The target is a PilZ domain-containing protein from an Acidobacteriota bacterium.

Target sequence: MHPGSVNLKSESPAHPTNKSDPDRRGATRYYFAAIAEIIDLDKPGELVSVTRDLSTSGCFVKTTTPFPTGTLVRIRITHSGAEFAAIGHVTANVTPTGMGIVFTEIESNDRAILEGWLADPLSNPPD

Starting minibinder sequence: MRRRRRRRRKARILRILRRIYIIVVGGDPGIIDYDAILRRLRRIFDDIIENDNDEELIEIVVELYQLTLRKRRAQRAAQ

Co-folded model of the target and the binder:
Amino acid sequence: MHPGSVNLKSESPAHPTNKSDPDRRGATRYYFAAIAEIIDLDKPGELVSVTRDLSTSGCFVKTTTPFPTGTLVRIRITHSGAEFAAIGHVTANVTPTGMGIVFTEIESNDRAILEGWLADPLSNPPD
Amino acid sequence: MRRRRRRRRKARILRILRRIYIIVVGGDPGIIDYDAILRRLRRIFDDIIENDNDEELIEIVVELYQLTLRKRRAQRAAQ
Repeated sequence: MHPGSVNLKSESPAHPTNKSDPDRRGATRYYFAAIAEIIDLDKPGELVSVTRDLSTSGCFVKTTTPFPTGTLVRIRITHSGAEFAAIGHVTANVTPTGMGIVFTEIESNDRAILEGWLADPLSNPPD
Repeated sequence: MRRRRRRRRKARILRILRRIYIIVVGGDPGIIDYDAILRRLRRIFDDIIENDNDEELIEIVVELYQLTLRKRRAQRAAQ
């Protein structure tokens, strides 16, 4: 008799839980709630949403009106008084409840902000 | 006791958001500093996430943020 895993999250194939694999070059995803402004760069369109998770290479944002896969976007994410911006595109991970975005162009100052957020849960506290 | 304190905090946050809404909707668009309002909304959002995680408050902030962005865009197009 075996109760098994009663728990909480089973493996999510689309979003790895806070595990990291030092032998891989993938980015660890963290549950992370922040306001995101997403601007469609191919045609008029913008969206304000809240992120579900964030990594150094992308995020998933919660929306019932996702952009199509492949849409080129500019995204701005704000947290703790700092702002991260990047160019990217909507990934194949599009559902009725949200969309994945991969970051394809990040300037060095923005990368440092993003890495600071993910390295320390208390990084950059607001004042 | 703790329910009463939480209700008072939520009511205070709602009053702040209502005041921001009145400024954004009814204020003089020629003099409103929408960037300052957006910065204040981001601080309120972070505070809600850290202390309340209240879905109703989050939705109100996000909607007001989006409205403020639309007003800023209209202000810039008129100038």

All structures and binding outcomes here are computed predictions, not laboratory measurements.

Is binding enhanced by the binder variant Val62→Ile + Glu63→Arg? In helix 3, Val62 only grazes target Val48 and Val50, and Glu63 makes no steady contact.

Prediction: Yes, enhanced, and this becomes the working design. Ile62 packs against target Ile35, Val48, Ser49 and Val50, while Arg63 stays off the interface. Isoleucine's extra carbon probably reaches further into this largely hydrophobic strand surface, though the substitutions are not tested separately.

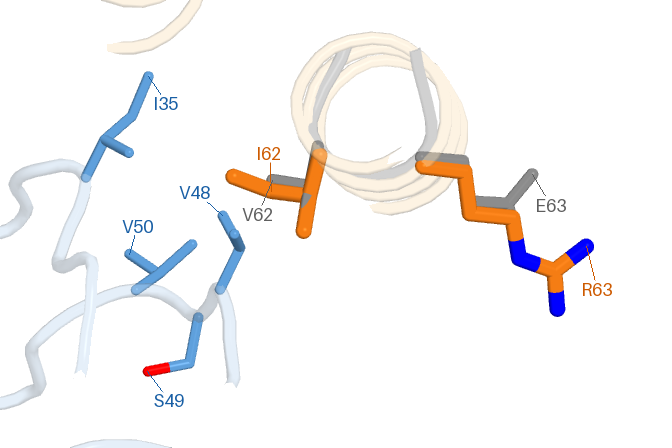
Val62→Ile + Glu63→Arg, with old side chains gray, new ones orange, and target Ile35, Val48, Ser49 and Val50 blue. Only one of the repeated predictions is pictured each time, with dashes for its possible hydrogen bonds; the discussion ignores those that don't recur across predictions.

Does Asp46→Leu + Tyr65→Phe help or hurt? Asp46, in helix 2, hydrogen-bonds to the backbone of target Ser80. Tyr65, in helix 3, lies against target Ile35, Glu37 and Val48 and hydrogen-bonds to that glutamate.

Prediction: It hurts badly, and the binder can no longer be placed with confidence. Neither new side chain can form hydrogen bonds, so losing one or both polar anchors may be responsible.

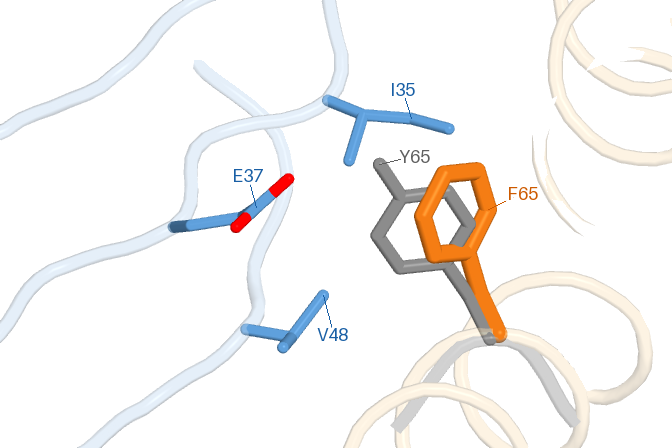
Tyr65→Phe, overlaid on the earlier pose, with target Ile35, Glu37 and Val48.

What's the verdict on Ile31→Leu + Ile37→Val + Phe45→His? Binder Ile31, in a loop, and Ile37, in helix 2, lack steady target contacts. Phe45, also in helix 2, rests on target Ala33, Ala34, Ile35 and Val50.

Prediction: Unfavourable, with much weaker binding and no reliable pose. Histidine is smaller and more polar than phenylalanine and probably suits that nonpolar patch poorly, although the other substitutions could contribute.

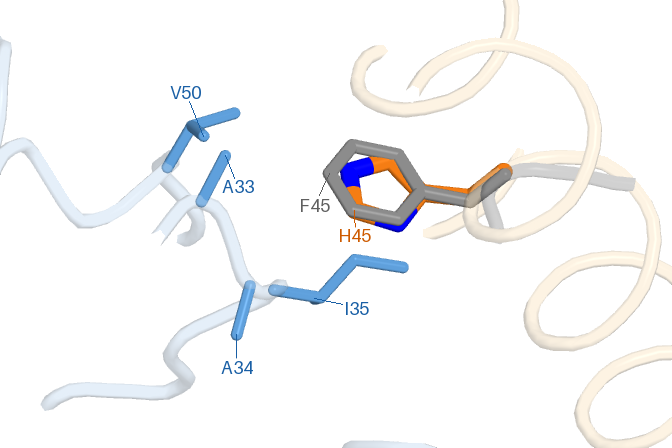
Phe45→His, overlaid on the earlier pose, with target Ala33, Ala34, Ile35 and Val50.

Compared with the working design, does Ile49→Leu + Ile62→Thr + Leu69→Ile improve binding? Ile49, in helix 2, touches target Ala33; Ile62 covers target Ile35 and Val48 through Val50; Leu69, in helix 3, meets target Glu37.

Prediction: No, binding declines sharply, and the binder's position is uncertain. Threonine brings a hydroxyl and less bulk to a hydrophobic contact, a plausible cost, while the other two substitutions alter branching and may spoil the fit.

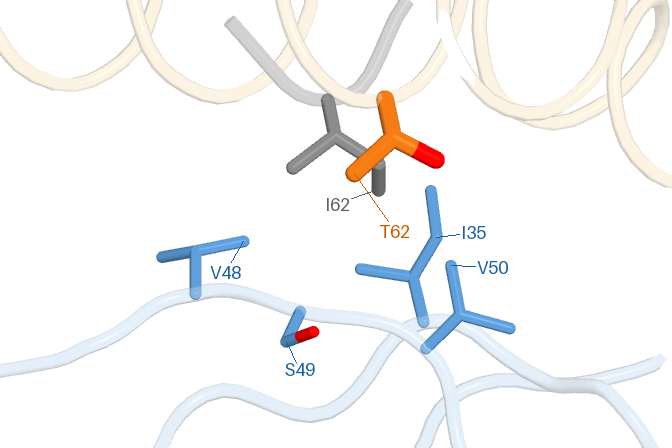
Ile62→Thr beside target Ile35, Val48, Ser49 and Val50.

Would Ile49→Phe + Tyr65→Phe + Leu69→His disrupt binding? Ile49 touches target Ala33, while Tyr65 and Leu69 both lean on target Glu37.

Prediction: Yes, binding is severely disrupted, and no convincing complex emerges. Phe65 keeps the ring but lacks the hydroxyl that bonds to the glutamate. Added bulk at 49 or polarity at 69 could matter as well.

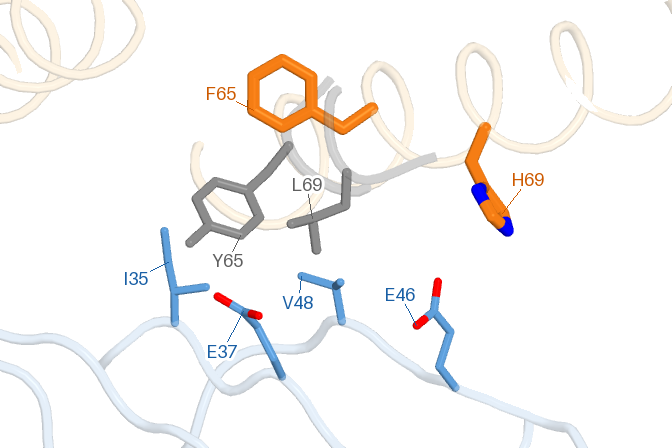
Tyr65→Phe + Leu69→His, overlaid on the earlier pose, with target Ile35, Glu37, Glu46 and Val48.

Should I worry about what Phe45→Leu + Gln66→Arg + Arg73→Tyr does to binding? Phe45 covers the patch around target Ala33. In helix 3, Gln66 touches target Val48 and Arg73 forms a salt bridge with target Glu46.

Prediction: Yes, binding should worsen greatly, with no dependable placement. Leucine offers less surface than phenylalanine, and neutral tyrosine cannot keep the salt bridge, so the interface may weaken in several places at once.

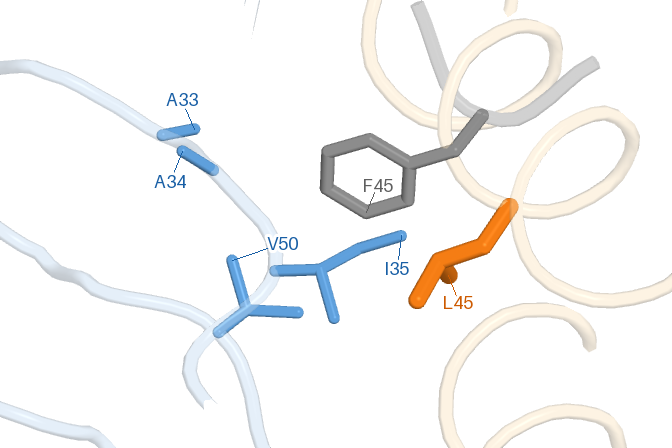
Phe45→Leu beside target Ala33, Ala34, Ile35 and Val50.

Is binding enhanced by Tyr65→Asn + Arg73→Lys? Tyr65 packs across the target's strands and bonds to its Glu37, and Arg73 pairs with target Glu46.

Prediction: No, greatly diminished, and the pose is unresolved. Asparagine can hydrogen-bond but probably lacks the reach and packing surface of tyrosine. Lysine preserves the positive charge, though not arginine's geometry.

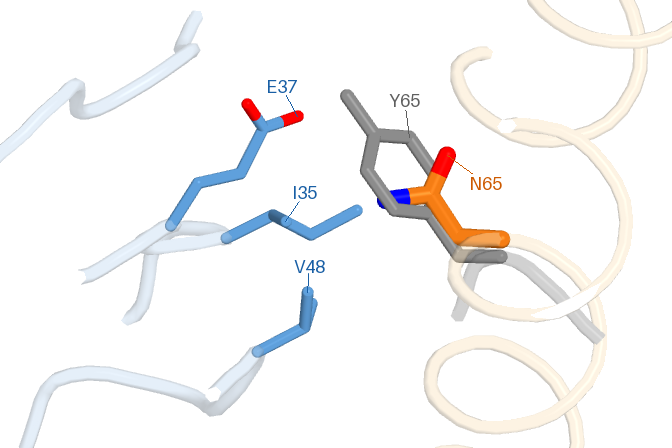
Tyr65→Asn beside target Ile35, Glu37 and Val48.

Does Phe45→Tyr + Tyr65→Phe + Arg73→Gly help or hurt? Both original rings touch target Ile35, with Tyr65 also bonding to target Glu37 and Arg73 to target Glu46.

Prediction: It hurts considerably, leaving no trustworthy pose. The variant adds a hydroxyl at a nonpolar patch and removes one that has a partner. Glycine also gives up the salt bridge and tends to destabilize helices. Any of these could explain the loss.

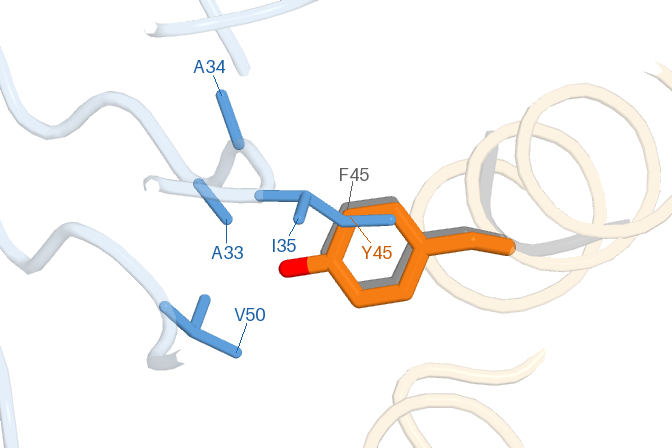
Phe45→Tyr, overlaid on the earlier pose, with target Ala33, Ala34, Ile35 and Val50.

What's the verdict on Leu14→Glu + Ile20→Leu + Gly26→Glu? All three sit in the binder's helix 1, without steady target contact.

Prediction: Favourable: binding improves, and all three join the working design. The new residues also stay off the target, so contacts do not explain the gain. Replacing glycine and adding negative charge to an arginine-rich helix might steady the binder's fold.

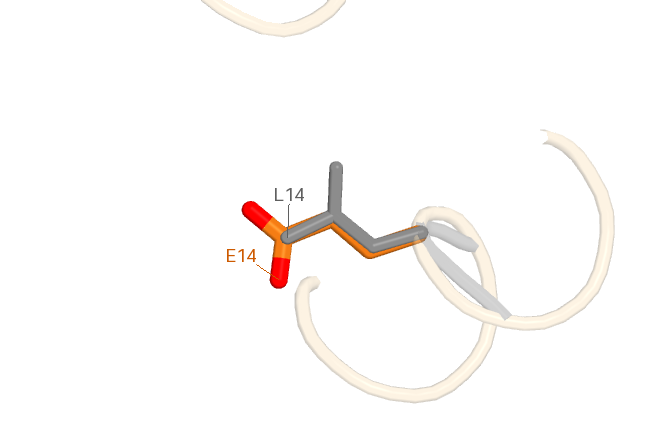
Leu14→Glu, with no target residue near enough to show.

Does Ile49→Trp + Tyr65→Thr + Gln66→Met bind better than the working design? Ile49 meets target Ala33, Tyr65 spans target Ile35, Glu37 and Val48, and Gln66 shares that valine.

Prediction: No, binding declines steeply, and the binder finds no clear position. Threonine is probably too short to do tyrosine's job, and tryptophan may be too large for position 49.

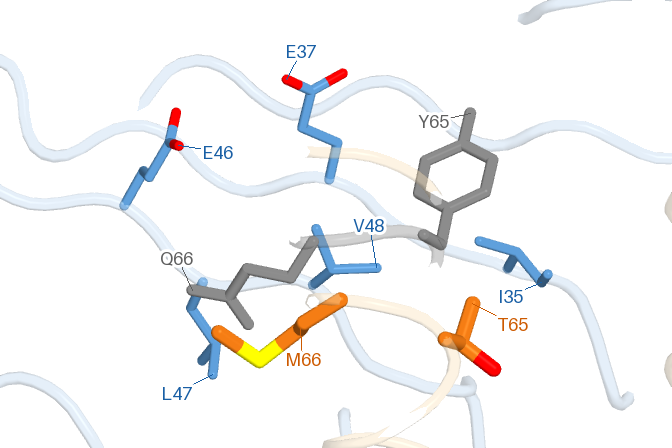
Tyr65→Thr + Gln66→Met beside target Ile35, Glu37, Glu46, Leu47 and Val48.

Would Phe45→Leu + Ile62→Glu + Tyr65→Asp disrupt binding? Between them, the original residues cover target Ile35, Val48 and Val50.

Prediction: Yes, binding is heavily disrupted. The binder adopts a different pose in which none of the three positions keeps steady target contact. Two new carboxylates are likely unwelcome on a hydrophobic surface next to the target's negative Glu37.

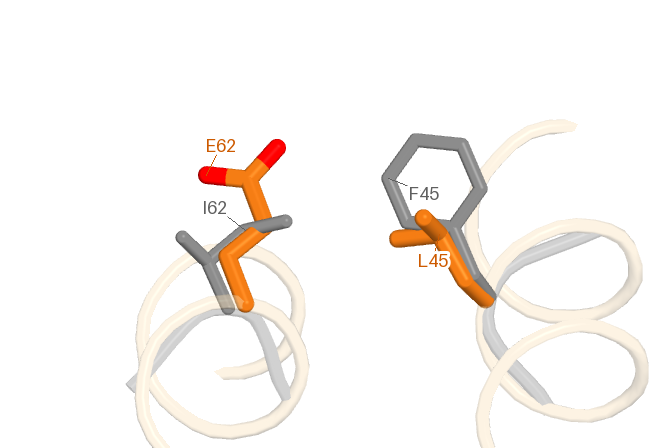
Phe45→Leu + Ile62→Glu, with the old binder overlaid on the new pose and no target residue close enough to draw.

Should I worry about Ile44→Thr + Asn51→Leu? Both positions are in the binder's helix 2, and neither steadily touches the target.

Prediction: Yes, binding is expected to be much worse, and the complex cannot be modelled confidently. No direct contact accounts for this; an effect on the binder's own folding is possible.

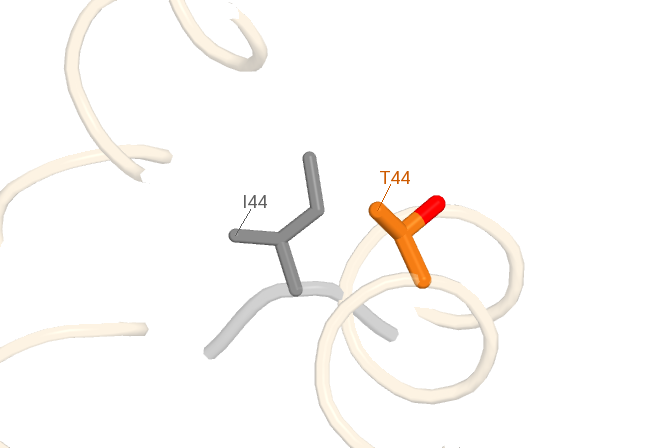
Ile44→Thr, overlaid on the earlier pose, with no target residue in range.

Is binding enhanced by Ile22→Arg + Asn51→Leu? Binder Ile22, in helix 1, has no lasting target contact, and neither does Asn51.

Prediction: No, strongly diminished. Neither new residue engages the target, yet the pose shifts and binder Asp46 loses its hydrogen bond to target Ser80. Asn51→Leu is common to this loss and the previous one, which makes it a suspect without isolating it.

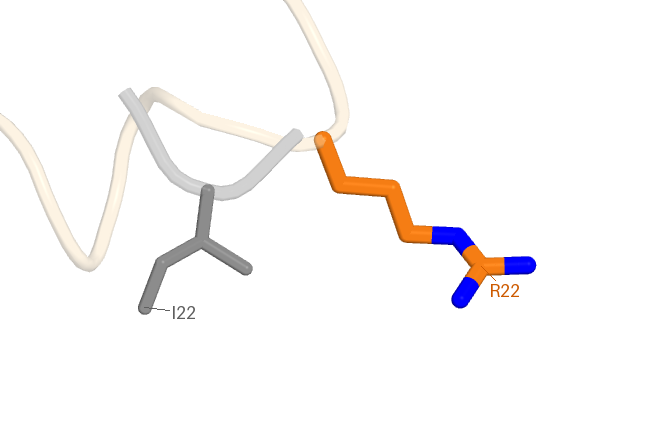
Ile22→Arg, with the old binder overlaid on the new pose and no target residue in range.

Does Ile44→Thr + Asn53→Gly + Ile62→Met help or hurt? Ile44 is off the interface, loop residue Asn53 brushes target Tyr31, and Ile62 currently contacts target Ile35, Val48 and Val50.

Prediction: It helps, and all three enter the working design. Met62 keeps those contacts and regains target Ser49, while binder Leu69 now reaches target Val48. Thr44 and Gly53 make no steady contact. Flexible methionine may fit the strands better, though glycine could also relax the loop. Thr44 is tolerated here, adding to the suspicion of Asn51→Leu.

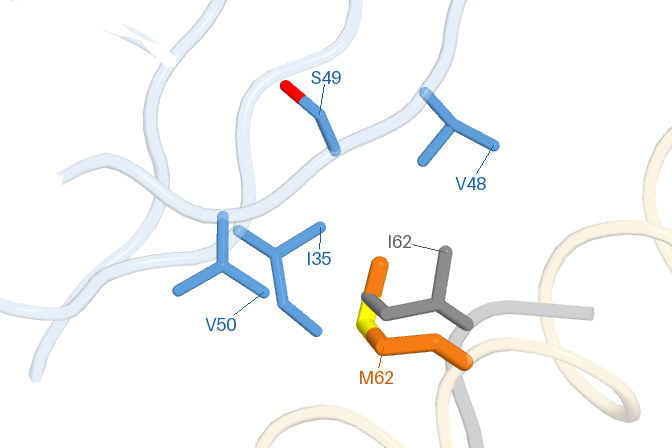
Ile62→Met beside target Ile35, Val48, Ser49 and Val50.

What's the verdict on Arg42→His + Tyr65→Arg + Leu69→Ile? Arg42, in helix 2, forms a salt bridge with target Glu37, touches target Thr78 and sits near the target's like-charged Arg76. Tyr65 and Leu69 both contact target Glu37 and Val48.

Prediction: Unfavourable, with far weaker binding. His42 retains only target Thr78, Arg65 only target Ile35, and Ile69 nothing steady. Binder Gln66 also loses target Val48, and Arg73 its salt bridge. Helix 3 seems to lose much of its grip.

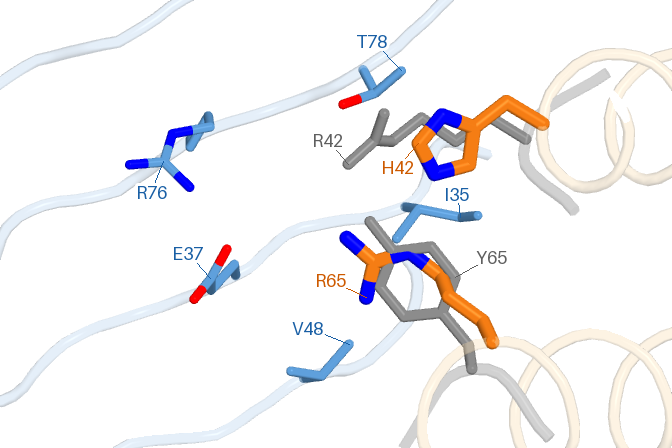
Arg42→His + Tyr65→Arg beside target Ile35, Glu37, Val48, Arg76 and Thr78.

Relative to the working design, does Ile49→Met + Tyr65→Met improve binding? Ile49 rests on target Ala33, and Tyr65 combines packing on target Ile35 and Val48 with its bond to target Glu37.

Prediction: No, binding declines greatly. Met65 keeps the hydrophobic partners but loses the glutamate, and Met49 only skims the alanine. The pose shifts, separating binder Phe45 from target Ala33 and binder Arg42 from target Thr78. New contacts, including a salt bridge from binder Arg72 to target Glu37, apparently do not compensate.

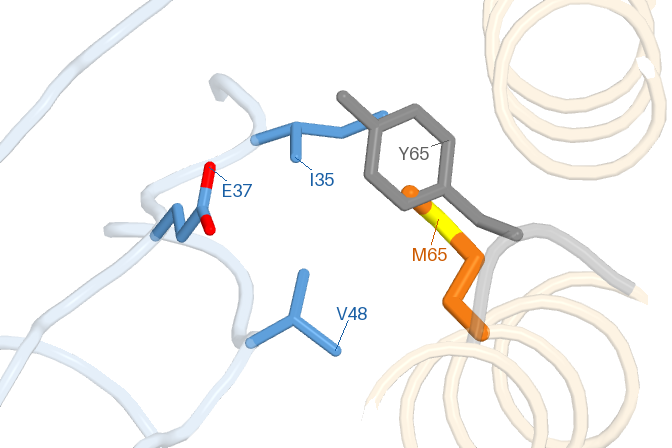
Tyr65→Met beside target Ile35, Glu37 and Val48.

Would Phe45→Tyr + Asp46→Tyr + Leu69→Phe disrupt binding? Phe45 covers target Ala33 through Ile35 and Val50, Asp46 bonds to target Ser80, and Leu69 touches target Glu37 and Val48.

Prediction: Yes, severely. In a shifted pose, Tyr46 packs against target Ala34 and His79 and bonds to the backbone of target Ile35 and Thr78, while Phe69 adds target Ile39 and Glu46. However, Tyr45 loses both alanines, binder Ile49 loses target Ala33, and Met62 loses target Val48. The larger side chains may gain their contacts at the expense of more valuable central packing.

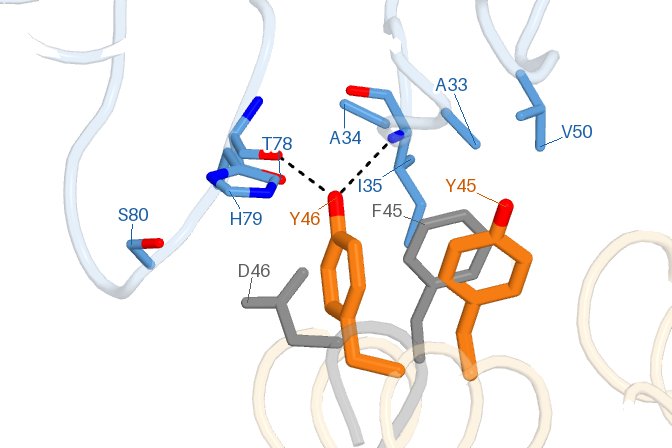
Phe45→Tyr + Asp46→Tyr beside target Ala33, Ala34, Ile35, Val50, Thr78, His79 and Ser80.

Should I worry about Phe45→Met + Gln66→Tyr? Phe45 sits on target Ala33, Ala34, Ile35 and Val50, and Gln66 against target Val48.

Prediction: Yes, binding should be far weaker, with no credible pose. Methionine is hydrophobic but may be a poor replacement for a flat, rigid ring, and tyrosine could crowd position 66.

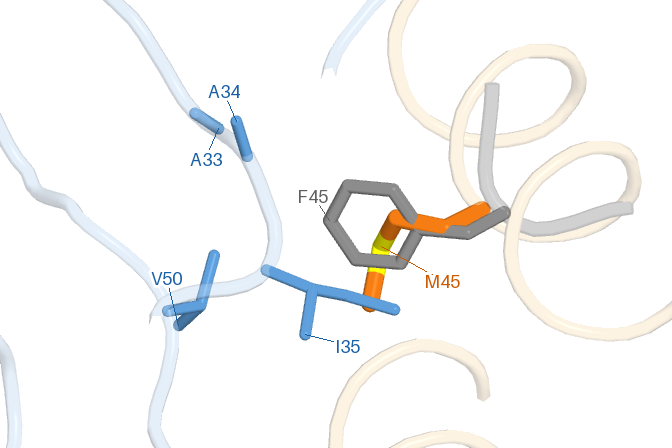
Phe45→Met beside target Ala33, Ala34, Ile35 and Val50.

Which design comes out best overall?

Prediction: The working design carrying Leu14→Glu + Ile20→Leu + Gly26→Glu + Ile44→Thr + Asn53→Gly + Val62→Met + Glu63→Arg. It is expected to bind far better than the start, and its interface is modelled with confidence.

Final sequence: MRRRRRRRRKARIERILRRLYIIVVEGDPGIIDYDAILRRLRRTFDDIIENDGDEELIEIVMRLYQLTLRKRRAQRAAQ

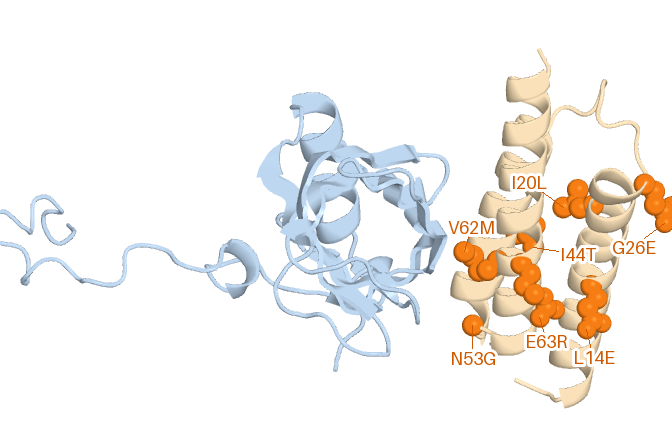
The final complex, with the target pale blue, the binder pale orange and side chains that differ from the start as orange spheres.

What does this target want from a binder?

The predictions favour two helices that cover the target's strand residues Ala33, Ala34, Ile35, Val48 and Val50 with hydrophobic side chains. On the binder, that means a nonpolar ring at Phe45, an aliphatic residue at Ile49, and methionine or isoleucine at 62. Tyr65 supplies both a ring for packing and a hydroxyl for target Glu37, with Gln66 and Leu69 packing alongside it. Around this centre, the favoured design pairs Arg42 with target Glu37, Arg73 with target Glu46, and Asp46 with the backbone of target Ser80.

The predictions discourage replacing Phe45 or Tyr65, even conservatively: every variant that does so fares far worse, although each carries other substitutions too. The same caveat applies to polar or charged residues at 62, leucine at 51, and added bulk that displaces the central packing. Positions away from the interface also deserve attention, since changing only those can raise or lower predicted binding.